# Antibody Fv mutants against a bacterial ACT domain-containing protein

Target, a bacterial ACT domain-containing protein: MALFTMQVSLPDRPGSLGMLASAIGSAGADIRGLEVLKSEGGTGYDQITVAVPGTDPSDLVEILNSIGGVEVLSIEPVAN

Starting Fv, with each chain numbered sequentially: VH: EVQLQQSGAELVKPGASVKLSCTASGFTSTILFSHWVKQRPEQGLEWIGRIILNLGSTKYDPKFQGKATITADTSSNSAYLQLSSLTSEDTAVYYCSRSESAIKVDYWGQGTLVTVSA VL: DIQMTQSPSSLSASLGGKVTITCKASQDIDELLAWYQHKPGKGPRLLIHYADRLQPGIPSRFSGSGSGRDYSFSISNLEPEDIATYYCLQYDDLYTFGGGTKLEIK

The two are predicted to dock like this:
Amino acid sequence: MALFTMQVSLPDRPGSLGMLASAIGSAGADIRGLEVLKSEGGTGYDQITVAVPGTDPSDLVEILNSIGGVEVLSIEPVAN
Amino acid sequence: EVQLQQSGAELVKPGASVKLSCTASGFTSTILFSHWVKQRPEQGLEWIGRIILNLGSTKYDPKFQGKATITADTSSNSAYLQLSSLTSEDTAVYYCSRSESAIKVDYWGQGTLVTVSA
Amino acid sequence: DIQMTQSPSSLSASLGGKVTITCKASQDIDELLAWYQHKPGKGPRLLIHYADRLQPGIPSRFSGSGSGRDYSFSISNLEPEDIATYYCLQYDDLYTFGGGTKLEIK
């Protein structure tokens, strides 16, 4: 597994974070950390540290971006 | 209740193409993975590739690049394996599988026999 | 890509006995390894995932262990229904089966 930090926007409403976490798990990734950054105009912004299989997080990014109201804004390897 | 239905056995000539199907029901997740696996007579299992059904995103073992094409139809909850330019090396049983996660591949079809014979 | 070396390729054992099968990966796969049972005319059956986690409904006489590159699978108290071919599968980077182990019970 390899570690990545990503910034994600999601709907600012009850249950949105739970739905996001379930999708991360479906992609085979393990959540290692989470920080709520801000909420603005009905949109929440989180920073999430994840461990993903292999070294390619592309499945994770595609899965998260397929969810209504969710966008992966950035994703960076932690070893930088 | 999860159920997988694979298409029936195929007898085809060398040089032709064949398209196998795998239709599933009973899943509640919007994110589904479908894998295809090959087993030649008296040989082991070989992973061919997989598709994420709702995204159409595919990955293949390099050995099957150009031989295999995996597609999906989300309206029928079906995945397909197309094999091109058939040779005797393509005679095998082909298994489909489904999962709701990238890690745990736990639902499998009974297999489809493809026989390539002149 | 990740290569999997599974040993032995075949083995024969007595009812009630114990067998052990090994898989070695070409690199560290972080316990992202599964074990499958495959019988002719049926689809593969997932027994163990994440190296040592038994699937619901699988008898506890099946077990797995290992870390890094080296993994083991054991069946104790062998029963006639255990006649099958067993495969490891790595799922750290793409998916790769081991070569399989054909188990016969004499």
């Amino acid at each position: 597994m390899a570690l990545f930090t990503m910034q994600v926007s999601l709907p600012d409403r009850p249950g949105s974070l739970g739905m996001l976490a379930s999708a991360i798990g479906s992609a085979g990734a393990d959540i290692r950390g989470l920080e709520v950054l801000k909420s603005e105009g009905g949109t929440g912004y989180d920073q999430i540290t994840v461990a993903v299989p292999g070294t390619d997080p592309s499945d994770l990014v595609e899965i998260l971006n397929s969810i209504g109201g969710v966008e992966v804004l950035s994703i960076e390897p932690v070893a930088n | 209740e999860v159920q997988l239905q694979q298409s029936g056995a195929e007898l085809v000539k060398p040089g032709a193409s064949v398209k196998l199907s795998c239709t599933a029901s009973g899943f509640t997740s919007t994110i589904l993975f479908s894998h295809w696996v090959k087993q030649r007579p008296e040989q082991g299992l070989e992973w061919i590739g997989r598709i994420i059904l709702n995204l159409g995103s595919t990955k293949y073992d390099p050995k099957f690049q150009g031989k295999a094409t995996i597609t999906a139809d989300t309206s029928s909850n079906s995945a397909y394996l197309q094999l091109s330019s058939l040779t005797s090396e393509d005679t095998a049983v082909y298994y489909c599988s489904r999962s709701e996660s990238a890690i745990k591949v736990d639902y499998w079809g009974q297999g489809t026999l493809v026989t390539v014979s002149a | 890509d990740i290569q999997m070396t599974q040993s032995p390729s075949s083995l024969s054992a007595s009812l009630g006995g114990k067998v052990t099968i090994t898989c070695k990966a070409s690199q560290d796969i972080d316990e992202l390894l599964a074990w499958y049972q495959h019988k002719p005319g049926k689809g593969p059956r997932l027994l163990i995932h994440y190296a040592d986690r038994l699937q619901p409904g699988i008898p506890s006489r099946f077990s797995g262990s290992g870390s890094g590159r080296d993994y083991s699978f054991s069946i104790s108290n062998l029963e006639p229904e255990d006649i099958a071919t067993y495969y490891c599968l790595q799922y750290d980077d793409l998916y790769t089966f081991g070569g399989g182990t054909k188990l016969e019970i004499k």

All structures and outcomes here are computed, so each verdict reflects a model's prediction rather than an assay.

## Heavy-chain F33→M, S101→T and I103→L

F33 grazes target S26 and I63, S101 rests on S26, and I103 on G28. Do these mutations improve binding, or are they a liability?

Prediction: They are a large liability, and the starting design remains the baseline. The model cannot place the mutant reliably, so contacts offer no explanation.

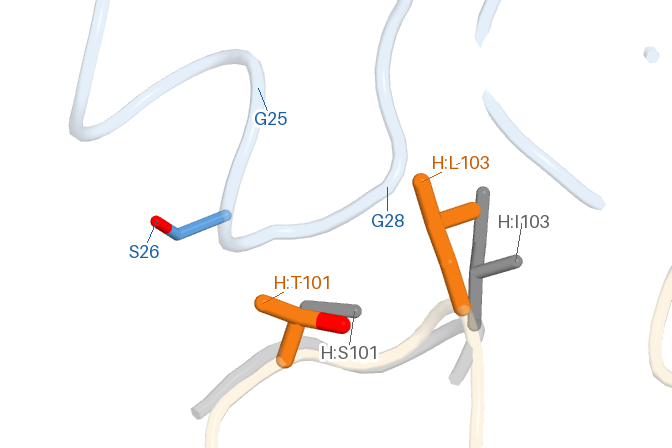
Heavy-chain I103→L and S101→T near target G25, S26 and G28, with old side chains gray, new ones orange and target residues blue. Each close-up shows one of several predicted models, with close polar atoms joined by dashes; the description keeps to bonds found in a majority of the models.

## Heavy-chain I103→L and light-chain D92→Y

I103 touches target G28, while D92 hydrogen-bonds to the backbone of target G54. Would this pair be a step backward?

Prediction: No, a step forward, and the new baseline. L103 still touches G28. Y92 keeps the backbone-to-backbone bond with G54, packs against target M1 and G54, and hydrogen-bonds to M1's backbone. Tyrosine plausibly suits this uncharged patch, although neither mutation is tested alone here.

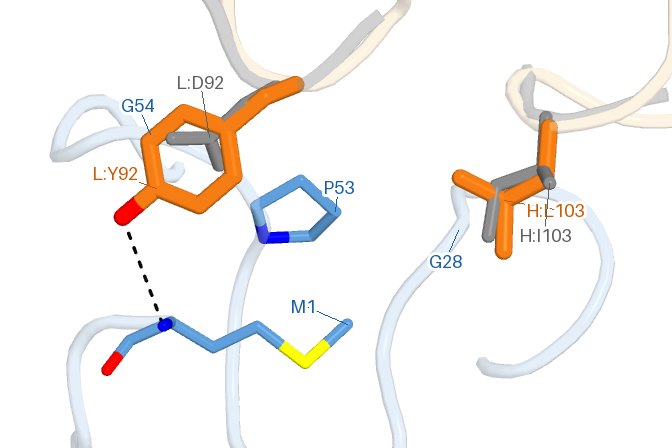
Light-chain D92→Y and heavy-chain I103→L with target M1, G28, P53 and G54.

## Heavy-chain S57→K and S101→T

S57 hydrogen-bonds to target E62, and S101 now only brushes target G25 and S26. Is binding preserved in this mutant?

Prediction: Preserved and improved, so both mutations carry forward. K57 forms salt bridges with target D59 and E62 and hydrogen-bonds to S58, while T101 packs against S26. Heavy-chain K59 loses its bridge to target D56, but a long, positive side chain facing two acids probably compensates.

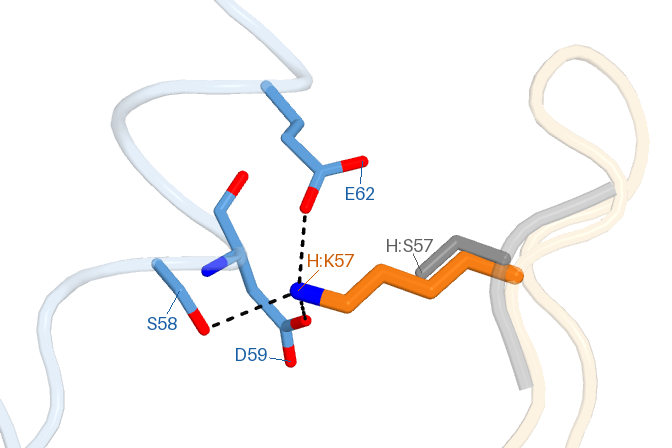
Heavy-chain S57→K with target S58, D59 and E62.

## Heavy-chain I52→F and L103→R

I52 lies against target D59, and L103 against target G28. Do these mutations make the Fv a weaker binder?

Prediction: Yes, far weaker, and the baseline stands. No dependable pose emerges. Both replacements are bulkier, so crowding is possible, though unconfirmed.

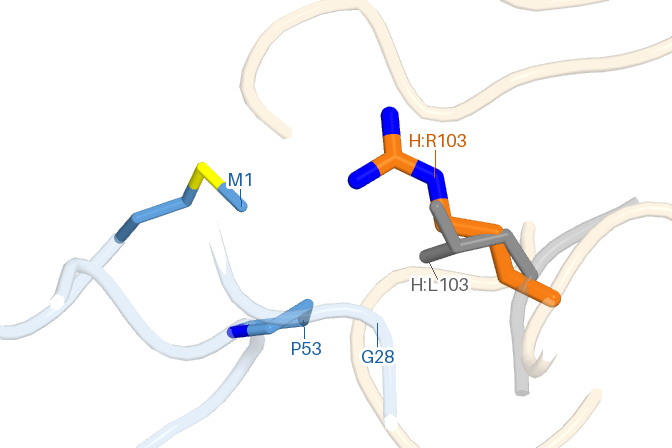
Heavy-chain L103→R, overlaid on the baseline's pose, with target M1, G28 and P53.

## Heavy-chain L32→D, F33→Y and K57→S

L32 has no lasting target contact, F33 skims target S26 and I63, and K57 bridges D59 and E62. Would these mutations make the binder better?

Prediction: Probably not; it looks much worse and is dropped. Y33 gains a hydrogen bond to S26's backbone, but S57 offers only a hydrogen bond to E62. The lost salt bridges may matter, and D32, still out of contact, could unsettle its loop.

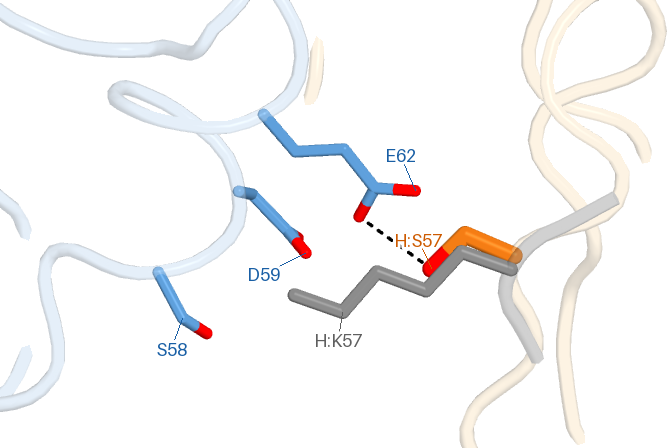
Heavy-chain K57→S with target S58, D59 and E62.

## Heavy-chain T30→P and L55→I, light-chain L94→G

Only L55 steadily touches the target, at E62 and I63. Do these mutations improve binding, or are they a liability?

Prediction: They improve binding and join the baseline. I55 packs against E62 alone, P30 and G94 stay out of contact, and heavy-chain K59 loses its salt bridge to target D59. The contacts do not explain the gain; altered loop shape might.

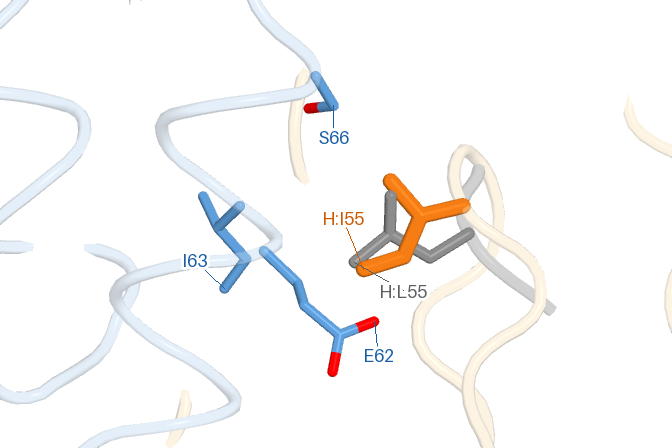
Heavy-chain L55→I with target E62, I63 and S66.

## Heavy-chain I55→S and light-chain Y92→H

I55 leans on target E62, while Y92 covers target M1 and G54. Would these mutations be a step backward?

Prediction: Yes, binding worsens sharply, and neither is kept. The model finds no convincing pose. Both replacements are smaller and more polar, which may remove useful packing.

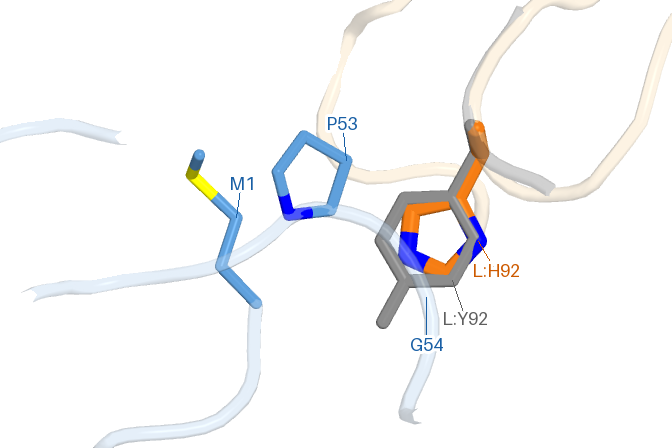
Light-chain Y92→H, overlaid on the baseline's pose, with target M1, P53 and G54.

## Heavy-chain K104→N and light-chain L32→I

K104 makes no steady target contact, and L32 sits against target P53. Is binding preserved in this mutant?

Prediction: No, it's reduced, so the baseline stays. N104 remains out of contact, while I32 touches both P53 and target M1. The added contact leaves the decline unexplained.

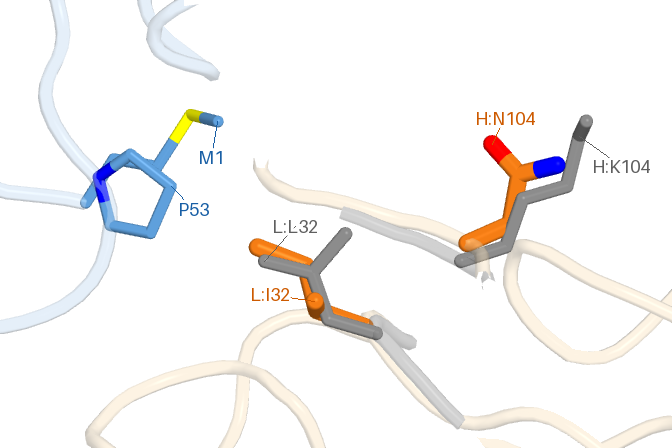
Light-chain L32→I and heavy-chain K104→N with target M1 and P53.

## Heavy-chain I31→V and F33→W, light-chain L32→I

I31 spans target A23, S26 and I63, F33 touches I63, and L32 touches P53. Do these mutations make the Fv a weaker binder?

Prediction: Yes, weaker, and they are discarded. W33 hydrogen-bonds to S26's backbone and packs against target A27 and I63. However, V31 no longer reaches A23, and I32 trades P53 for M1. Those losses may outweigh the larger ring's gains.

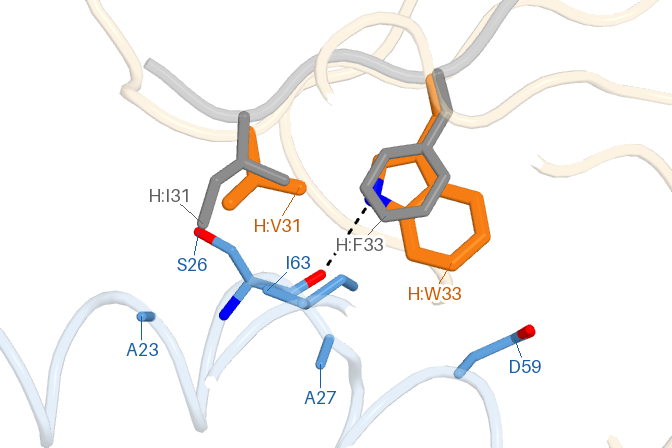
Heavy-chain I31→V and F33→W with target A23, S26, A27, D59 and I63.

## Heavy-chain I31→V and light-chain L32→I

I31 again starts against target A23, S26 and I63, and L32 against P53. Would this pair, with heavy-chain F33 retained, make the binder better?

Prediction: Probably not; it looks worse, and the baseline holds. I32 keeps P53, but V31 misses A23, and F33 loses I63. Valine may be too short, although light-chain L32→I appears in all three of these latest mutants and could also be responsible.

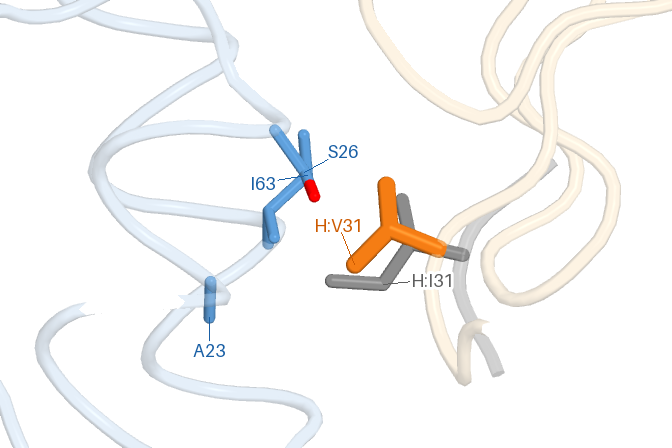
Heavy-chain I31→V with target A23, S26 and I63.

## Light-chain Y91→L

Y91 has no stable contact with the target. Does this mutation improve binding, or is it a liability?

Prediction: It improves binding, making this the baseline. L91 also stays off the target, but heavy-chain F33 shifts from target I63 to S26, and heavy-chain E100 and T101 gain hydrogen bonds to S26. The smaller side chain perhaps lets the neighboring heavy-chain loop settle better.

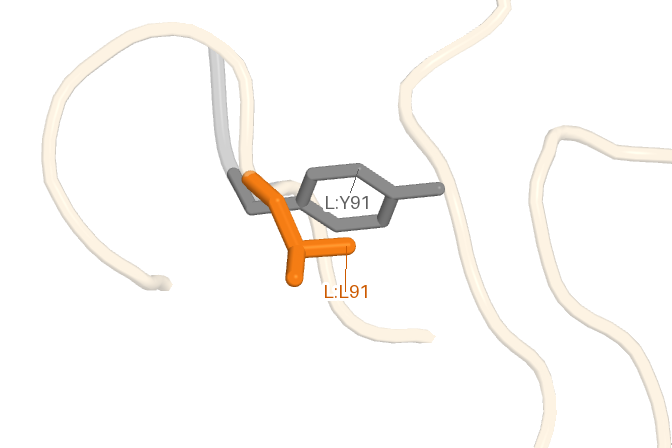
Light-chain Y91→L, with no target residue near enough to draw.

## Heavy-chain I52→L and light-chain L32→N

I52 contacts target D59 and I63, and L32 contacts P53. Would these mutations be a step backward?

Prediction: Yes, binding worsens greatly, and both are rejected. L52 retains only I63, N32 loses steady contact, and heavy-chain T101's hydrogen bond to target S26 disappears. Polar asparagine probably suits the proline ring poorly, and leucine's different branching may also cost packing.

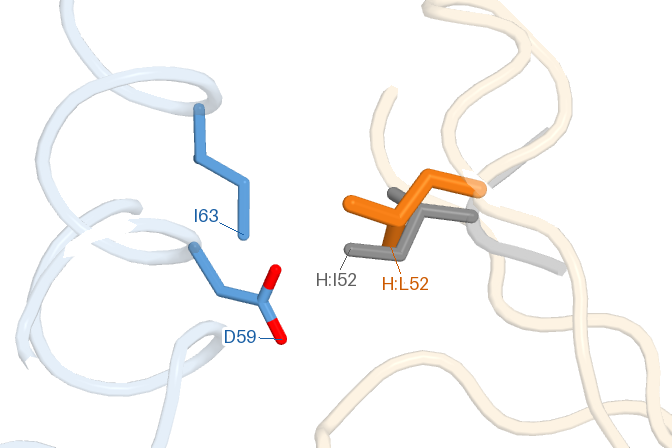
Heavy-chain I52→L with target D59 and I63.

## Heavy-chain L103→I

L103 rests on target G28. Is binding preserved when the original isoleucine returns?

Prediction: Yes, essentially preserved, and the baseline keeps leucine. I103 also touches G28, although heavy-chain T101 loses its hydrogen bond to target S26. Either isomer seems to fit, suggesting that light-chain D92→Y drove the earlier gain it shared with heavy-chain I103→L.

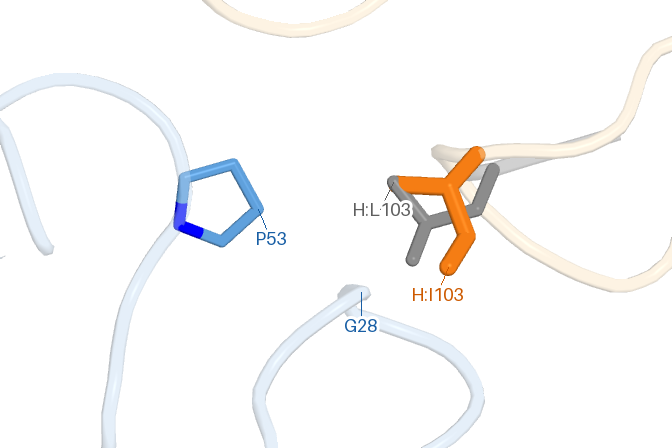
Heavy-chain L103→I with target G28 and P53.

## Heavy-chain K57→S and L103→I

K57 engages target S58, D59 and E62, while L103 touches G28. Do these mutations make the Fv a weaker binder?

Prediction: Yes, weaker, so the baseline is unchanged. I103 keeps G28, but S57 manages only a hydrogen bond to E62. Since L103→I alone is about neutral, losing lysine's salt bridges is the likely cause.

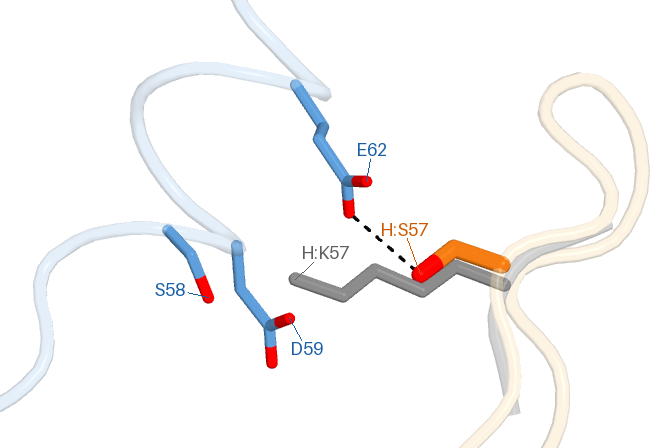
Heavy-chain K57→S with target S58, D59 and E62.

## Heavy-chain I31→M, K57→H and L103→S

I31 packs against target A23, S26 and I63, K57 pairs with D59 and E62, and L103 meets G28. Would these mutations make the binder better?

Prediction: Probably not; it looks far worse and is set aside. M31 loses steady contact, S103 hardly reaches G28, and mostly uncharged H57 replaces the salt bridges with hydrogen bonds. Heavy-chain E100 and T101 also lose their hydrogen bonds to S26. These losses probably add up.

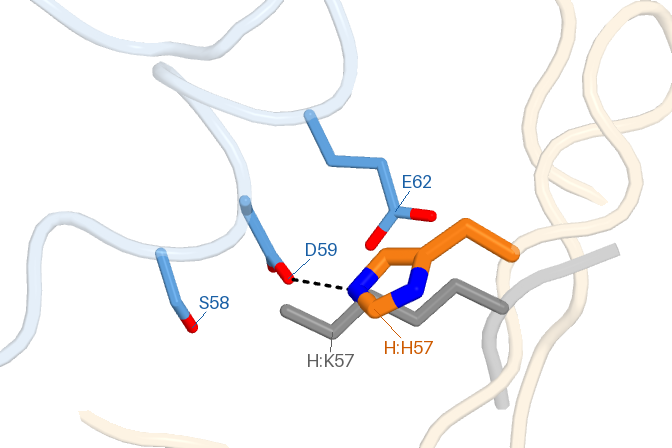
Heavy-chain K57→H with target S58, D59 and E62.

## Heavy-chain F33→Y, K57→S and T101→S

F33 and T101 both touch target S26, with T101 also hydrogen-bonding to its backbone, and K57 bridges D59 and E62. Do these mutations improve binding, or are they a liability?

Prediction: They are a liability, and the baseline remains. Y33 hydrogen-bonds to S26's backbone, but S101 only grazes target G25 and S26, and S57 forms no salt bridges. One new bond apparently cannot offset those losses.

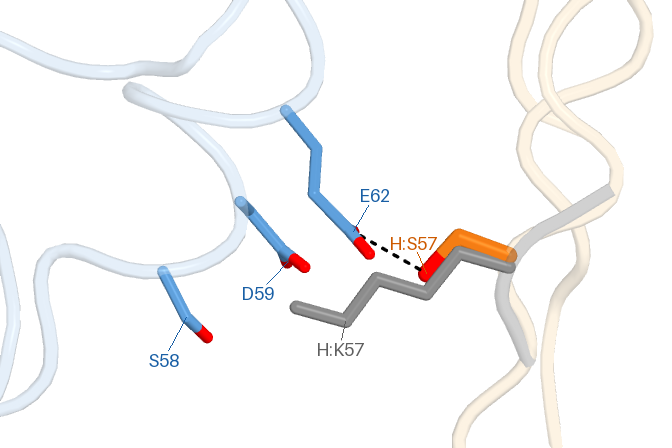
Heavy-chain K57→S with target S58, D59 and E62.

## The final design and what the predictions favor

The best design is the baseline reached with light-chain Y91→L, predicted to bind far better than the start. It also carries heavy-chain T30→P, L55→I, S57→K, S101→T and I103→L, and light-chain D92→Y and L94→G.

Final sequence: VH: EVQLQQSGAELVKPGASVKLSCTASGFTSPILFSHWVKQRPEQGLEWIGRIILNIGKTKYDPKFQGKATITADTSSNSAYLQLSSLTSEDTAVYYCSRSETALKVDYWGQGTLVTVSA VL: DIQMTQSPSSLSASLGGKVTITCKASQDIDELLAWYQHKPGKGPRLLIHYADRLQPGIPSRFSGSGSGRDYSFSISNLEPEDIATYYCLQLYDGYTFGGGTKLEIK

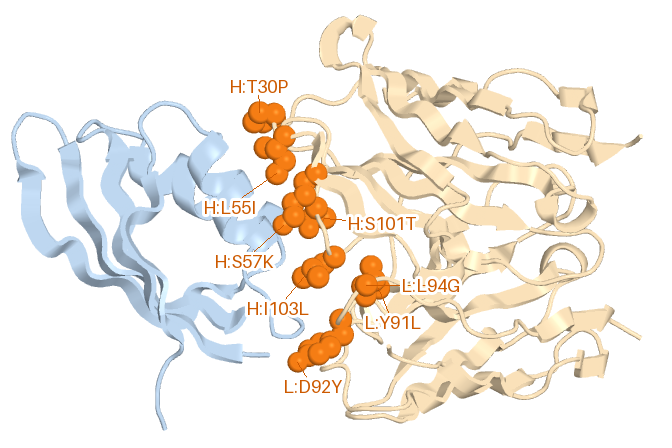
The final complex, with the target pale blue, the binder pale orange and the changed side chains as orange spheres.

At the target's acidic D59 and E62, the predictions favor positive side chains: heavy-chain K57, with R50 also pairing with D59. Around target A23, S26 and I63, they favor nonpolar packing from heavy-chain I31, F33 and I52, with I55 against E62. Heavy-chain E100, T101 and A102 hydrogen-bond to S26, and either leucine or isoleucine at heavy-chain 103 covers target G28.

At target M1, P53 and G54, they favor light-chain Y92 for packing and hydrogen bonds, L32 against the proline, and D30 bonding to M1's backbone. Leucine is preferred to tyrosine at light-chain 91, despite making no steady contact.

The best-supported change to avoid is serine in place of heavy-chain K57. Other warnings come only from combined mutations: replacing heavy-chain I31, F33 or I52 or light-chain L32, putting polar residues at heavy-chain 55 or 103, and putting histidine at light-chain 92.